# Substitutions in a minibinder against an acyl-CoA thioesterase

The target was an acyl-CoA thioesterase from the Bacteroidota/Chlorobiota group.

Target sequence: MGVVYNGNYLSYFEIGRNELMRHLGLAYTEVEKSGLILPVIDAYVKYIKPAYYDDVLEINARLDETLSAKIQFIYTISCNNVIIAEGYTNHVFANAETMKPVRPPKMYVELLQKHLGKL

Starting binder sequence: MLTEEERKKREEALKRLLELVAEYRAEGYNVTVYRDEEGDRYEAFVTDPKDPGSITLLEPPRRQ

Predicted complex (target, then binder):
Amino acid sequence: MGVVYNGNYLSYFEIGRNELMRHLGLAYTEVEKSGLILPVIDAYVKYIKPAYYDDVLEINARLDETLSAKIQFIYTISCNNVIIAEGYTNHVFANAETMKPVRPPKMYVELLQKHLGKL
Amino acid sequence: MLTEEERKKREEALKRLLELVAEYRAEGYNVTVYRDEEGDRYEAFVTDPKDPGSITLLEPPRRQ
Repeated sequence: MGVVYNGNYLSYFEIGRNELMRHLGLAYTEVEKSGLILPVIDAYVKYIKPAYYDDVLEINARLDETLSAKIQFIYTISCNNVIIAEGYTNHVFANAETMKPVRPPKMYVELLQKHLGKL
Repeated sequence: MLTEEERKKREEALKRLLELVAEYRAEGYNVTVYRDEEGDRYEAFVTDPKDPGSITLLEPPRRQ
């Protein structure tokens, strides 16, 4: 009765993550042009309060600014200024043909350095 | 075609979304509003140039 399924939260995380990557200049299409993919290696969702279908949800996606081979996105979902869920996803860059992990490409490292705390 | 009740609920959801957009804009955030391909849902993305590592999706109620 109006409760959001947990599968929907992972979809919301993905939508927010994809748009964040686009905003940062690392849209998925640019990653793929480099012969790379960015698979999810694990995910976590904590359900704090139920969500109701009659309210607007606010989904925040944040890139963990730590330079690491593991790329982490951190999420919260809020409704009427109350946090109702939180979570994260972890990713690694991988070669699109072999599916083997690779170091973050220079384009990602340079983008992260450009955006982190430079203003 | 939508029923009268469904149309009213959609209008209310859009109103709540636009109110939140206006509040974010008044606080200095950049807000981009997208309309889905069907033209019956809107979603918005909120960014702050001073915090480039973050984005907020505003997701209106889903009707299923």

All structures and effects on binding were computed rather than measured.

## 1. D51K and T56Y

Binder loop residue D51 formed a salt bridge with target R62, while T56, in strand 3, touched target E58 and hydrogen-bonded to target N60. With D51K and T56Y in place, predicted binding was far weaker than for the starting design, which remained the template (the best design so far). K51 had no stable partner, and Y56 merely rested against target N60. The lost polar contacts may both have contributed.

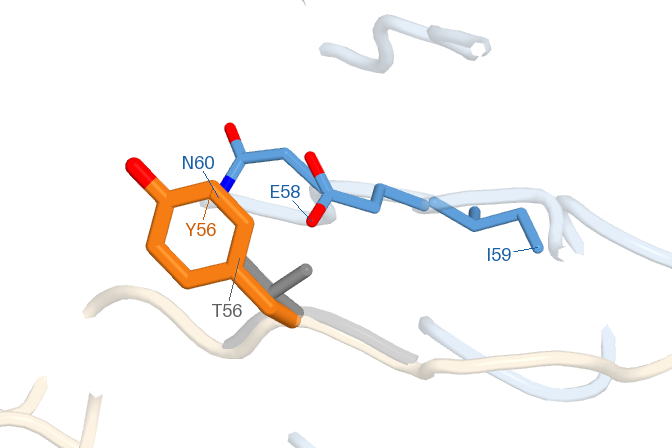
T56Y beside target E58, I59 and N60, with the old side chain gray, the new one orange and target residues blue. Dashes in these pictures mark polar contacts in a single prediction; some don't hold up in repeat predictions, and the text doesn't count them.

## 2. I55H and L58M

In strand 3, I55 lay against target E19 and L20 and bonded through its backbone to target N60 and A61; L58 touched target E58. The substitutions appeared to impair predicted binding severely. The mutant could not be placed reliably on the target, so no contacts explained the loss.

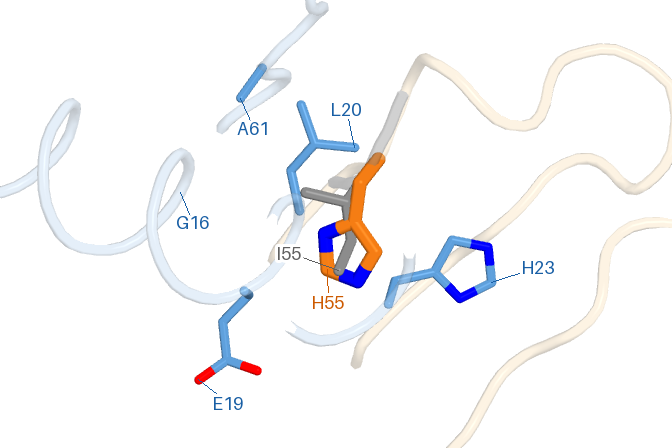
I55H near target E19, L20, H23 and A61.

## 3. S54R and I55L

S54 touched target R62, next to the contact of I55 with target E19 and L20. If tested, this mutant was expected to come out level with the template, and it was not retained. L55 preserved the helix contacts, and R54 hydrogen-bonded to target N60 despite the like charge of target R62 nearby. The binder's D51 salt bridge disappeared, suggesting that it was dispensable here.

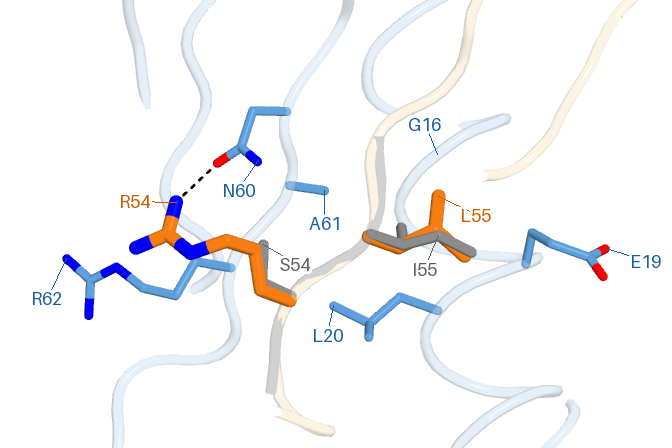
I55L and S54R near target E19, L20, N60 and R62.

## 4. D51W and G53I

In the binder loop, D51 paired with target R62, and G53 shared a backbone hydrogen bond with target L63. Once both substitutions were in the sequence, computed affinity was much lower. W51 met target L119 and I53 met target R62, but the binder shifted, losing the G53 bond and the helix contacts of I55. The loop probably could not accommodate this much bulk in its original position.

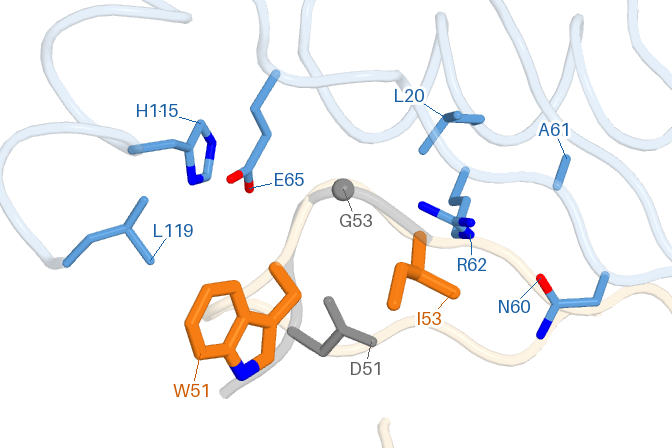
G53I and D51W near target R62, H115 and L119.

## 5. R16K and T47E

R16, in helix 1, hydrogen-bonded to the backbone of target D54, and T47, in strand 2, touched target H23. Put simply, the mutant was predicted to stick about as before, and the template stayed. Both contacts survived, and a new salt bridge from K16 to target D55 brought no evident net benefit.

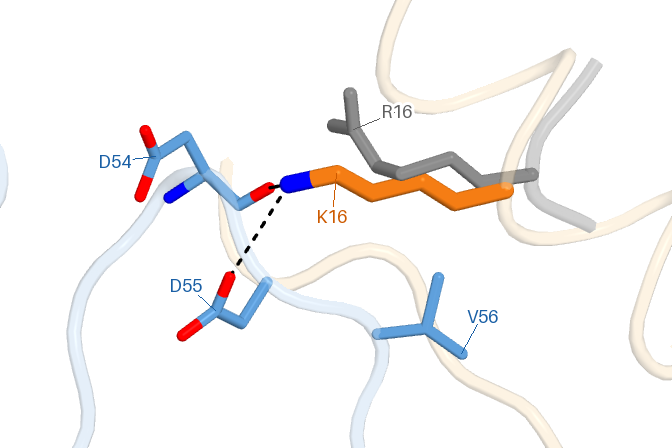
R16K near target D54, D55 and V56.

## 6. L17R and L58D

L17, in helix 1, grazed target V56, while L58 rested on target E58. In the calculations, the pair appeared to compromise binding greatly. No dependable binding geometry emerged. Repulsion between D58 and target E58 was one possible cause, as was an arginine beside the nonpolar target V56.

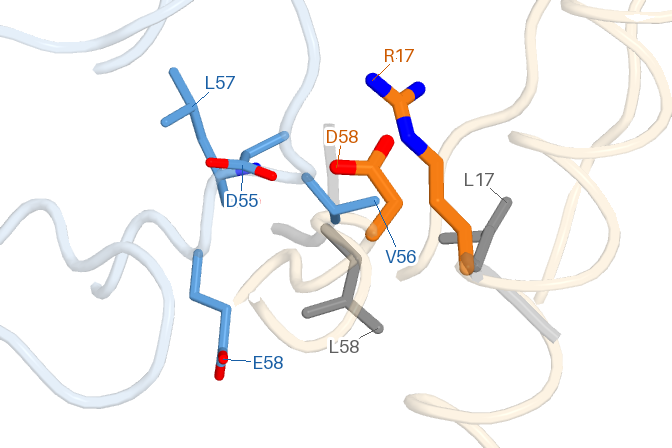
L58D and L17R, laid onto the template's pose, near target V56, L57 and E58.

## 7. D51S and P52R

D51 paired with target R62, and its loop neighbor P52 touched target H115. With D51S and P52R in place, modelled binding was far weaker than for the template. R52 gained a salt bridge to target E65, but S51 found no lasting partner and the binder moved. As in mutant 4, the G53 backbone bond and the I55 helix contacts were lost, which probably outweighed the new charge pair.

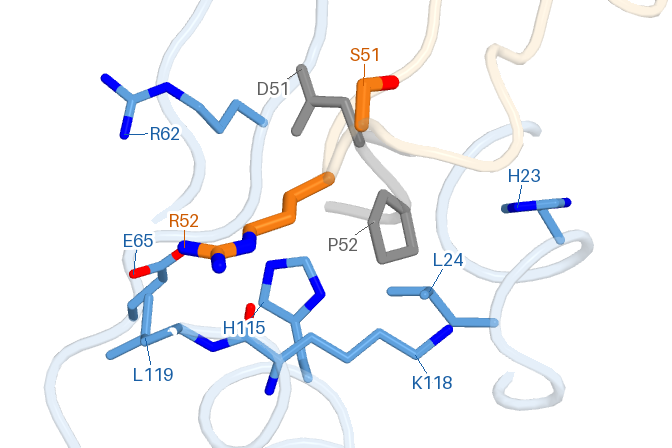
P52R and D51S near target R62, E65 and H115.

## 8. L57E and P61F

In strand 3, binder L57 lay against target I15 and I59, and P61 against target Y53, D54 and D55. The substitutions appeared to impair computed binding heavily. E57 kept the backbone bond to target I59 but lost the side-chain packing, and F61 made no persistent contact. A carboxylate was probably a poor match for the target's isoleucines, although its effect was not isolated.

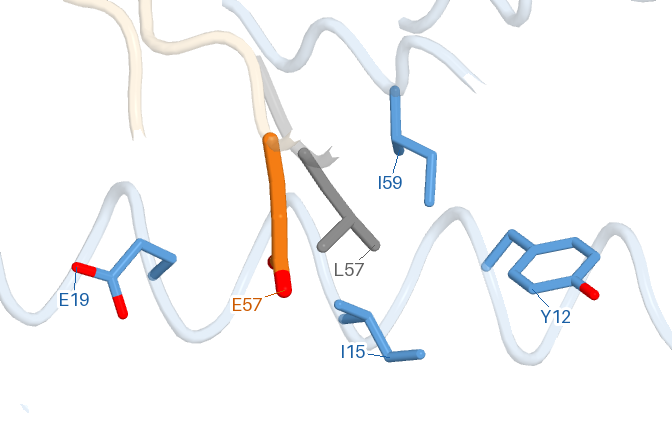
L57E near target Y12, I15, E19 and I59.

## 9. G53A and L58G

G53 bonded to the backbone of target L63, and L58 leaned on target E58. In a test, this mutant would be expected to fall far behind the template. A53 touched target R62, and in a shifted pose G58 replaced binder E59 as the backbone partner of target L57. Either added bulk in the loop or a flexible glycine in the strand could have disturbed the pairing.

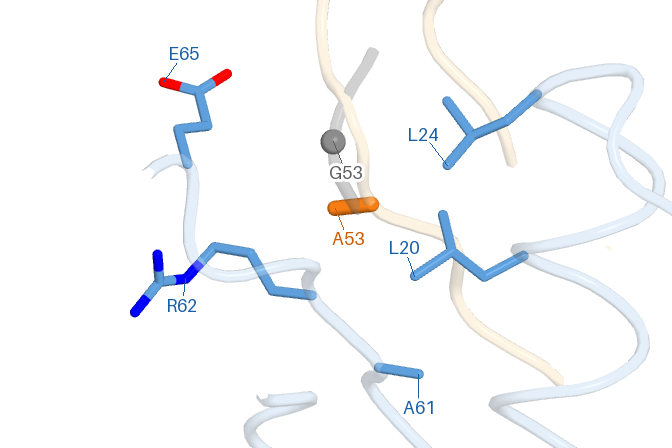
G53A near target L20, A61 and R62.

## 10. F45V and P61I

F45, in strand 2, contacted target I15 and E19, and P61 contacted target Y53, D54 and D55. Once F45V and P61I were in the sequence, predicted affinity was higher, and this mutant became the template. V45 only brushed target E19, while binder I55 reached target H23 and binder L57 reached target E19. I61 added contacts with target V4 and L57 and backbone bonds to target D54 and D55. The smaller valine may have let strand 3 settle against the target helix, and isoleucine supplied the backbone NH that proline lacks.

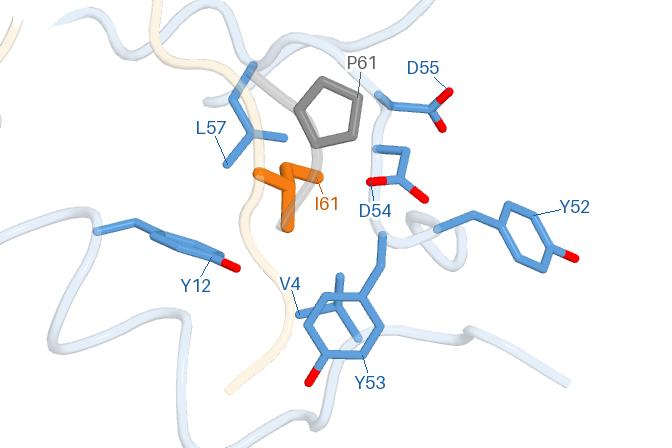
P61I near target V4, Y53, D54, D55 and L57.

## 11. S54I and I55L

S54 hydrogen-bonded to target N60 and touched target R62; I55 lay against target E19, L20 and H23. In short, the modelled mutant held on about as tightly as the template and was not kept. I54 touched the same neighbors without the hydrogen bond, and leucine again seemed an adequate replacement against the helix.

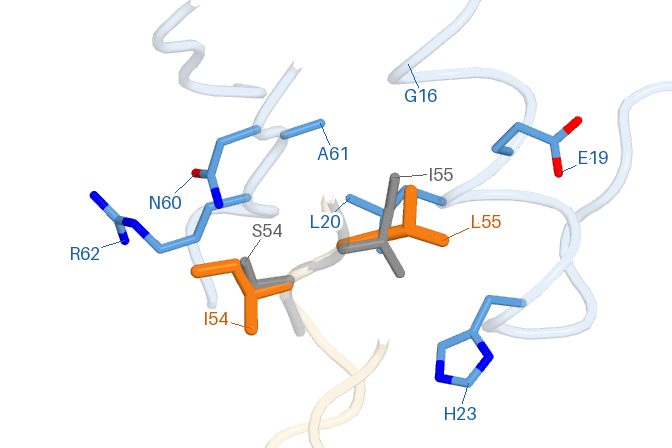
I55L and S54I near target L20, H23, N60 and R62.

## 12. I61P and R63Q

I61 bonded to the backbone of target D54 and D55, while R63, in the binder's tail, touched target Y53 and formed a salt bridge with target D54. By computation, the substitutions appeared neutral, and the template stood. P61 lost those backbone bonds, and Q63 had no stable contact. This suggested that the gain in mutant 10 owed something to F45V, which was never tried alone.

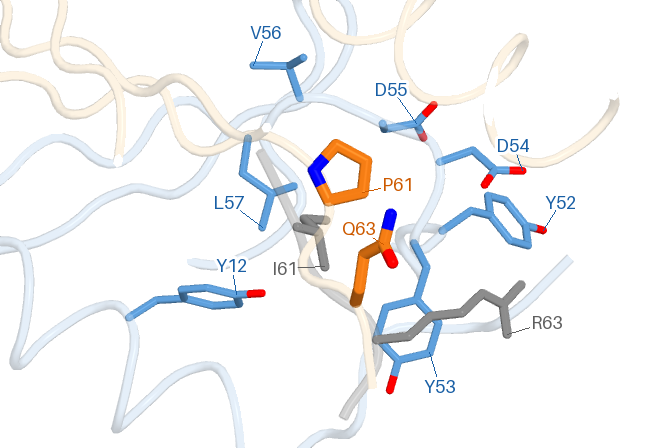
I61P and R63Q near target Y53, D54 and D55.

## 13. E23I and R63K

E23, in helix 1, had no regular target partner, whereas R63 engaged target Y53 and D54. With E23I and R63K in place, predicted binding was about the same, and neither was adopted. I23 stayed out of contact, and K63 touched only target Y53, again implying that this salt bridge mattered little.

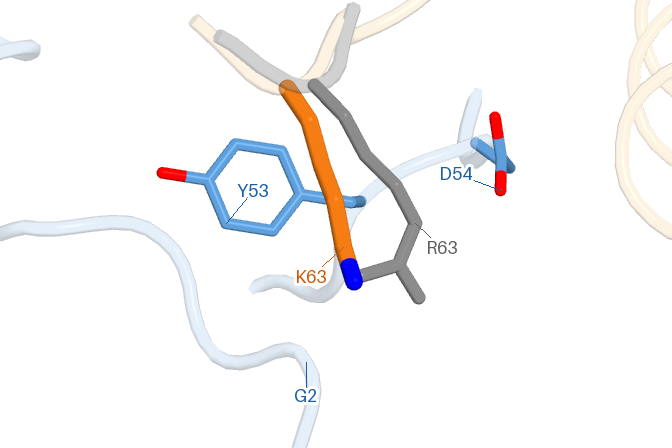
R63K near target G2, Y53 and D54.

## 14. I61S and R62E

I61 nestled among target V4, Y53, D55 and L57, and binder R62 grazed target Y53. The pair appeared to have no real effect on modelled binding and was not carried forward. S61 hydrogen-bonded to the backbone of target Y52, D54 and D55, perhaps offsetting the lost packing. E62 only skimmed target Y12 and Y53.

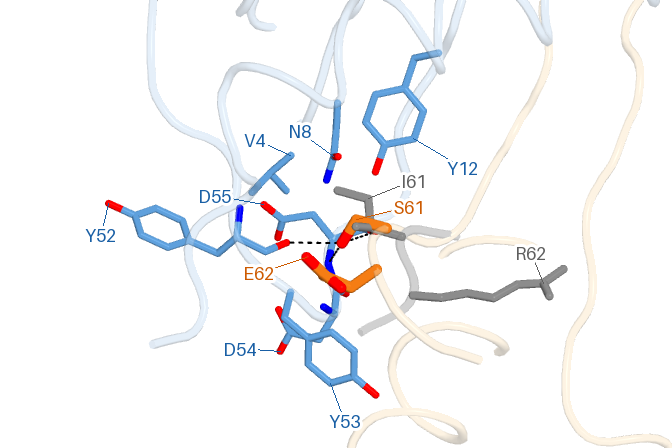
I61S and R62E near target Y52, Y53, D54 and D55.

## 15. K9A and R62F

K9, in helix 1, formed a salt bridge with target D54, and binder R62 lightly contacted target Y53. If tested, this mutant was expected to come out ahead of the template, which it replaced. A9 sat against target D54, F62 brushed target Y53 and D54, and binder P60 and I61 gained contacts with target V56 and Y12, respectively. Other contacts were lost, so the source of the gain was unclear.

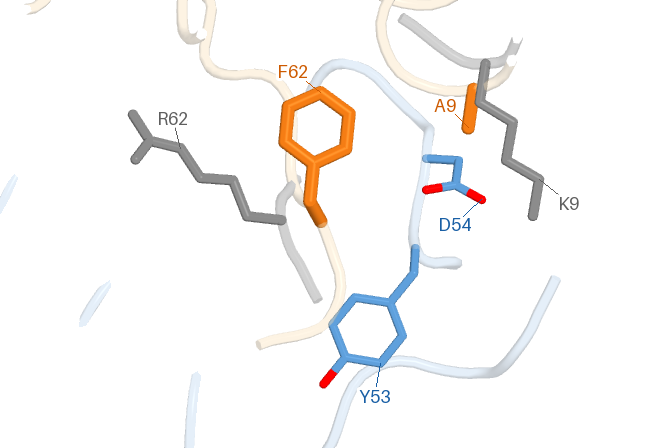
K9A and R62F near target Y53 and D54.

## 16. A9R and S54E

A9 touched target D54, and S54 engaged target N60 and R62. Once A9R and S54E were introduced, computed affinity was lower, and the template was kept. R9 restored a salt bridge to target D54, and E54 kept the hydrogen bond to target N60, but binder D51 now lay near the like-charged target E65. That repulsion, or a long basic side chain at position 9, may have been unfavorable.

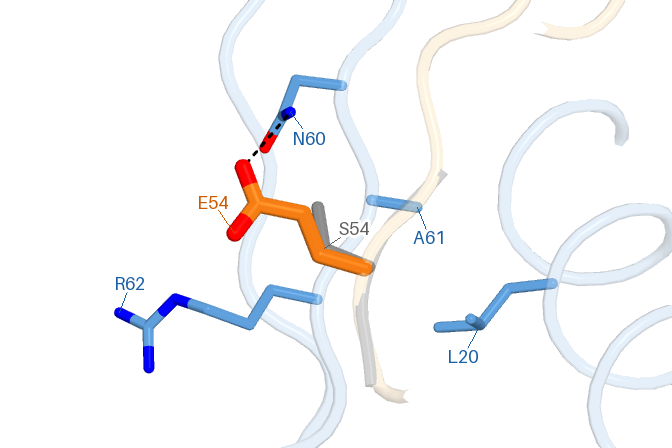
S54E near target N60, A61 and R62.

## 17. L17A and L58I

L17 rested on target V56, and L58 on target E58. Put simply, the mutant was predicted to stick much as before, and it was not adopted. A17 still reached target V56, while I58 made only glancing contacts with target V56, L57 and E58. Isoleucine's preference for strands may have preserved the backbone pairing.

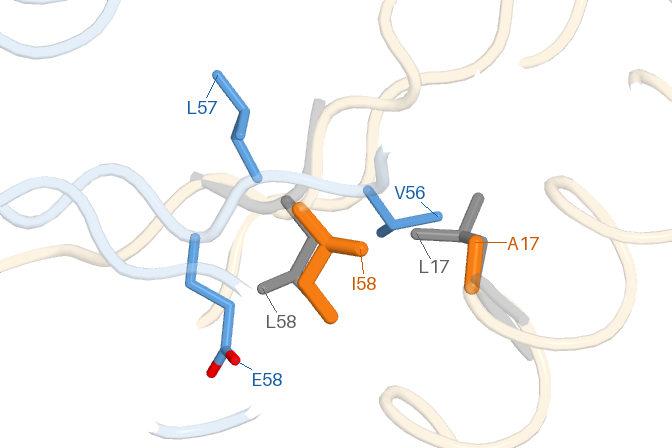
L58I and L17A near target V56, L57 and E58.

## Final design and predicted preferences

Mutant 15 was the best overall. It carried K9A, F45V, P61I and R62F and was predicted to bind far better than the starting design, with a confidently modelled interface.

Final binder sequence: MLTEEERKAREEALKRLLELVAEYRAEGYNVTVYRDEEGDRYEAVVTDPKDPGSITLLEPIFRQ

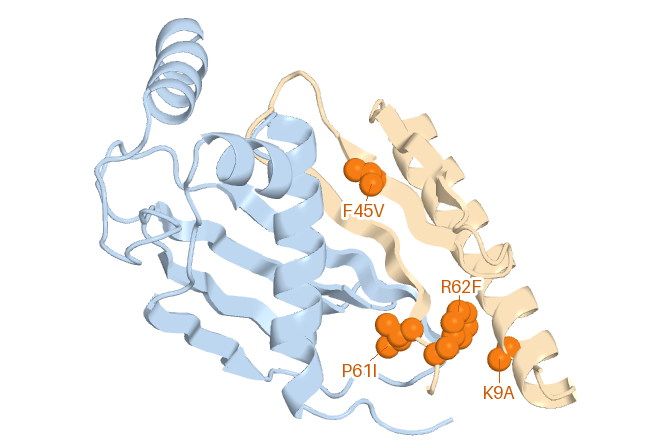
The final complex, with the target pale blue, the binder pale orange and side chains that differ from the start as orange spheres.

The predictions favored a binder that paired its backbone with the target strand spanning D54 to L63, using binder positions 53, 55, 57, 59 and 61. They favored isoleucine or leucine at 55, against target E19, L20 and H23, and leucine at 57, against target I15 and I59. The better-predicted binders also kept T56, leucine or isoleucine at 58, and the D51–P52–G53 loop. Smaller side chains at binder positions 9 and 45 accompanied the gains. Position 54 accepted serine, arginine or isoleucine, and position 61 accepted isoleucine, proline or serine.

The predictions disfavored altering that loop, placing acids at binder positions 57 or 58, or introducing H55, Y56, M58 or G58. Because substitutions always came in pairs, these assignments remained inferences. No mutant that added a salt bridge improved predicted binding, so preserving the strand pairing and its nonpolar packing appeared more useful than adding charge pairs.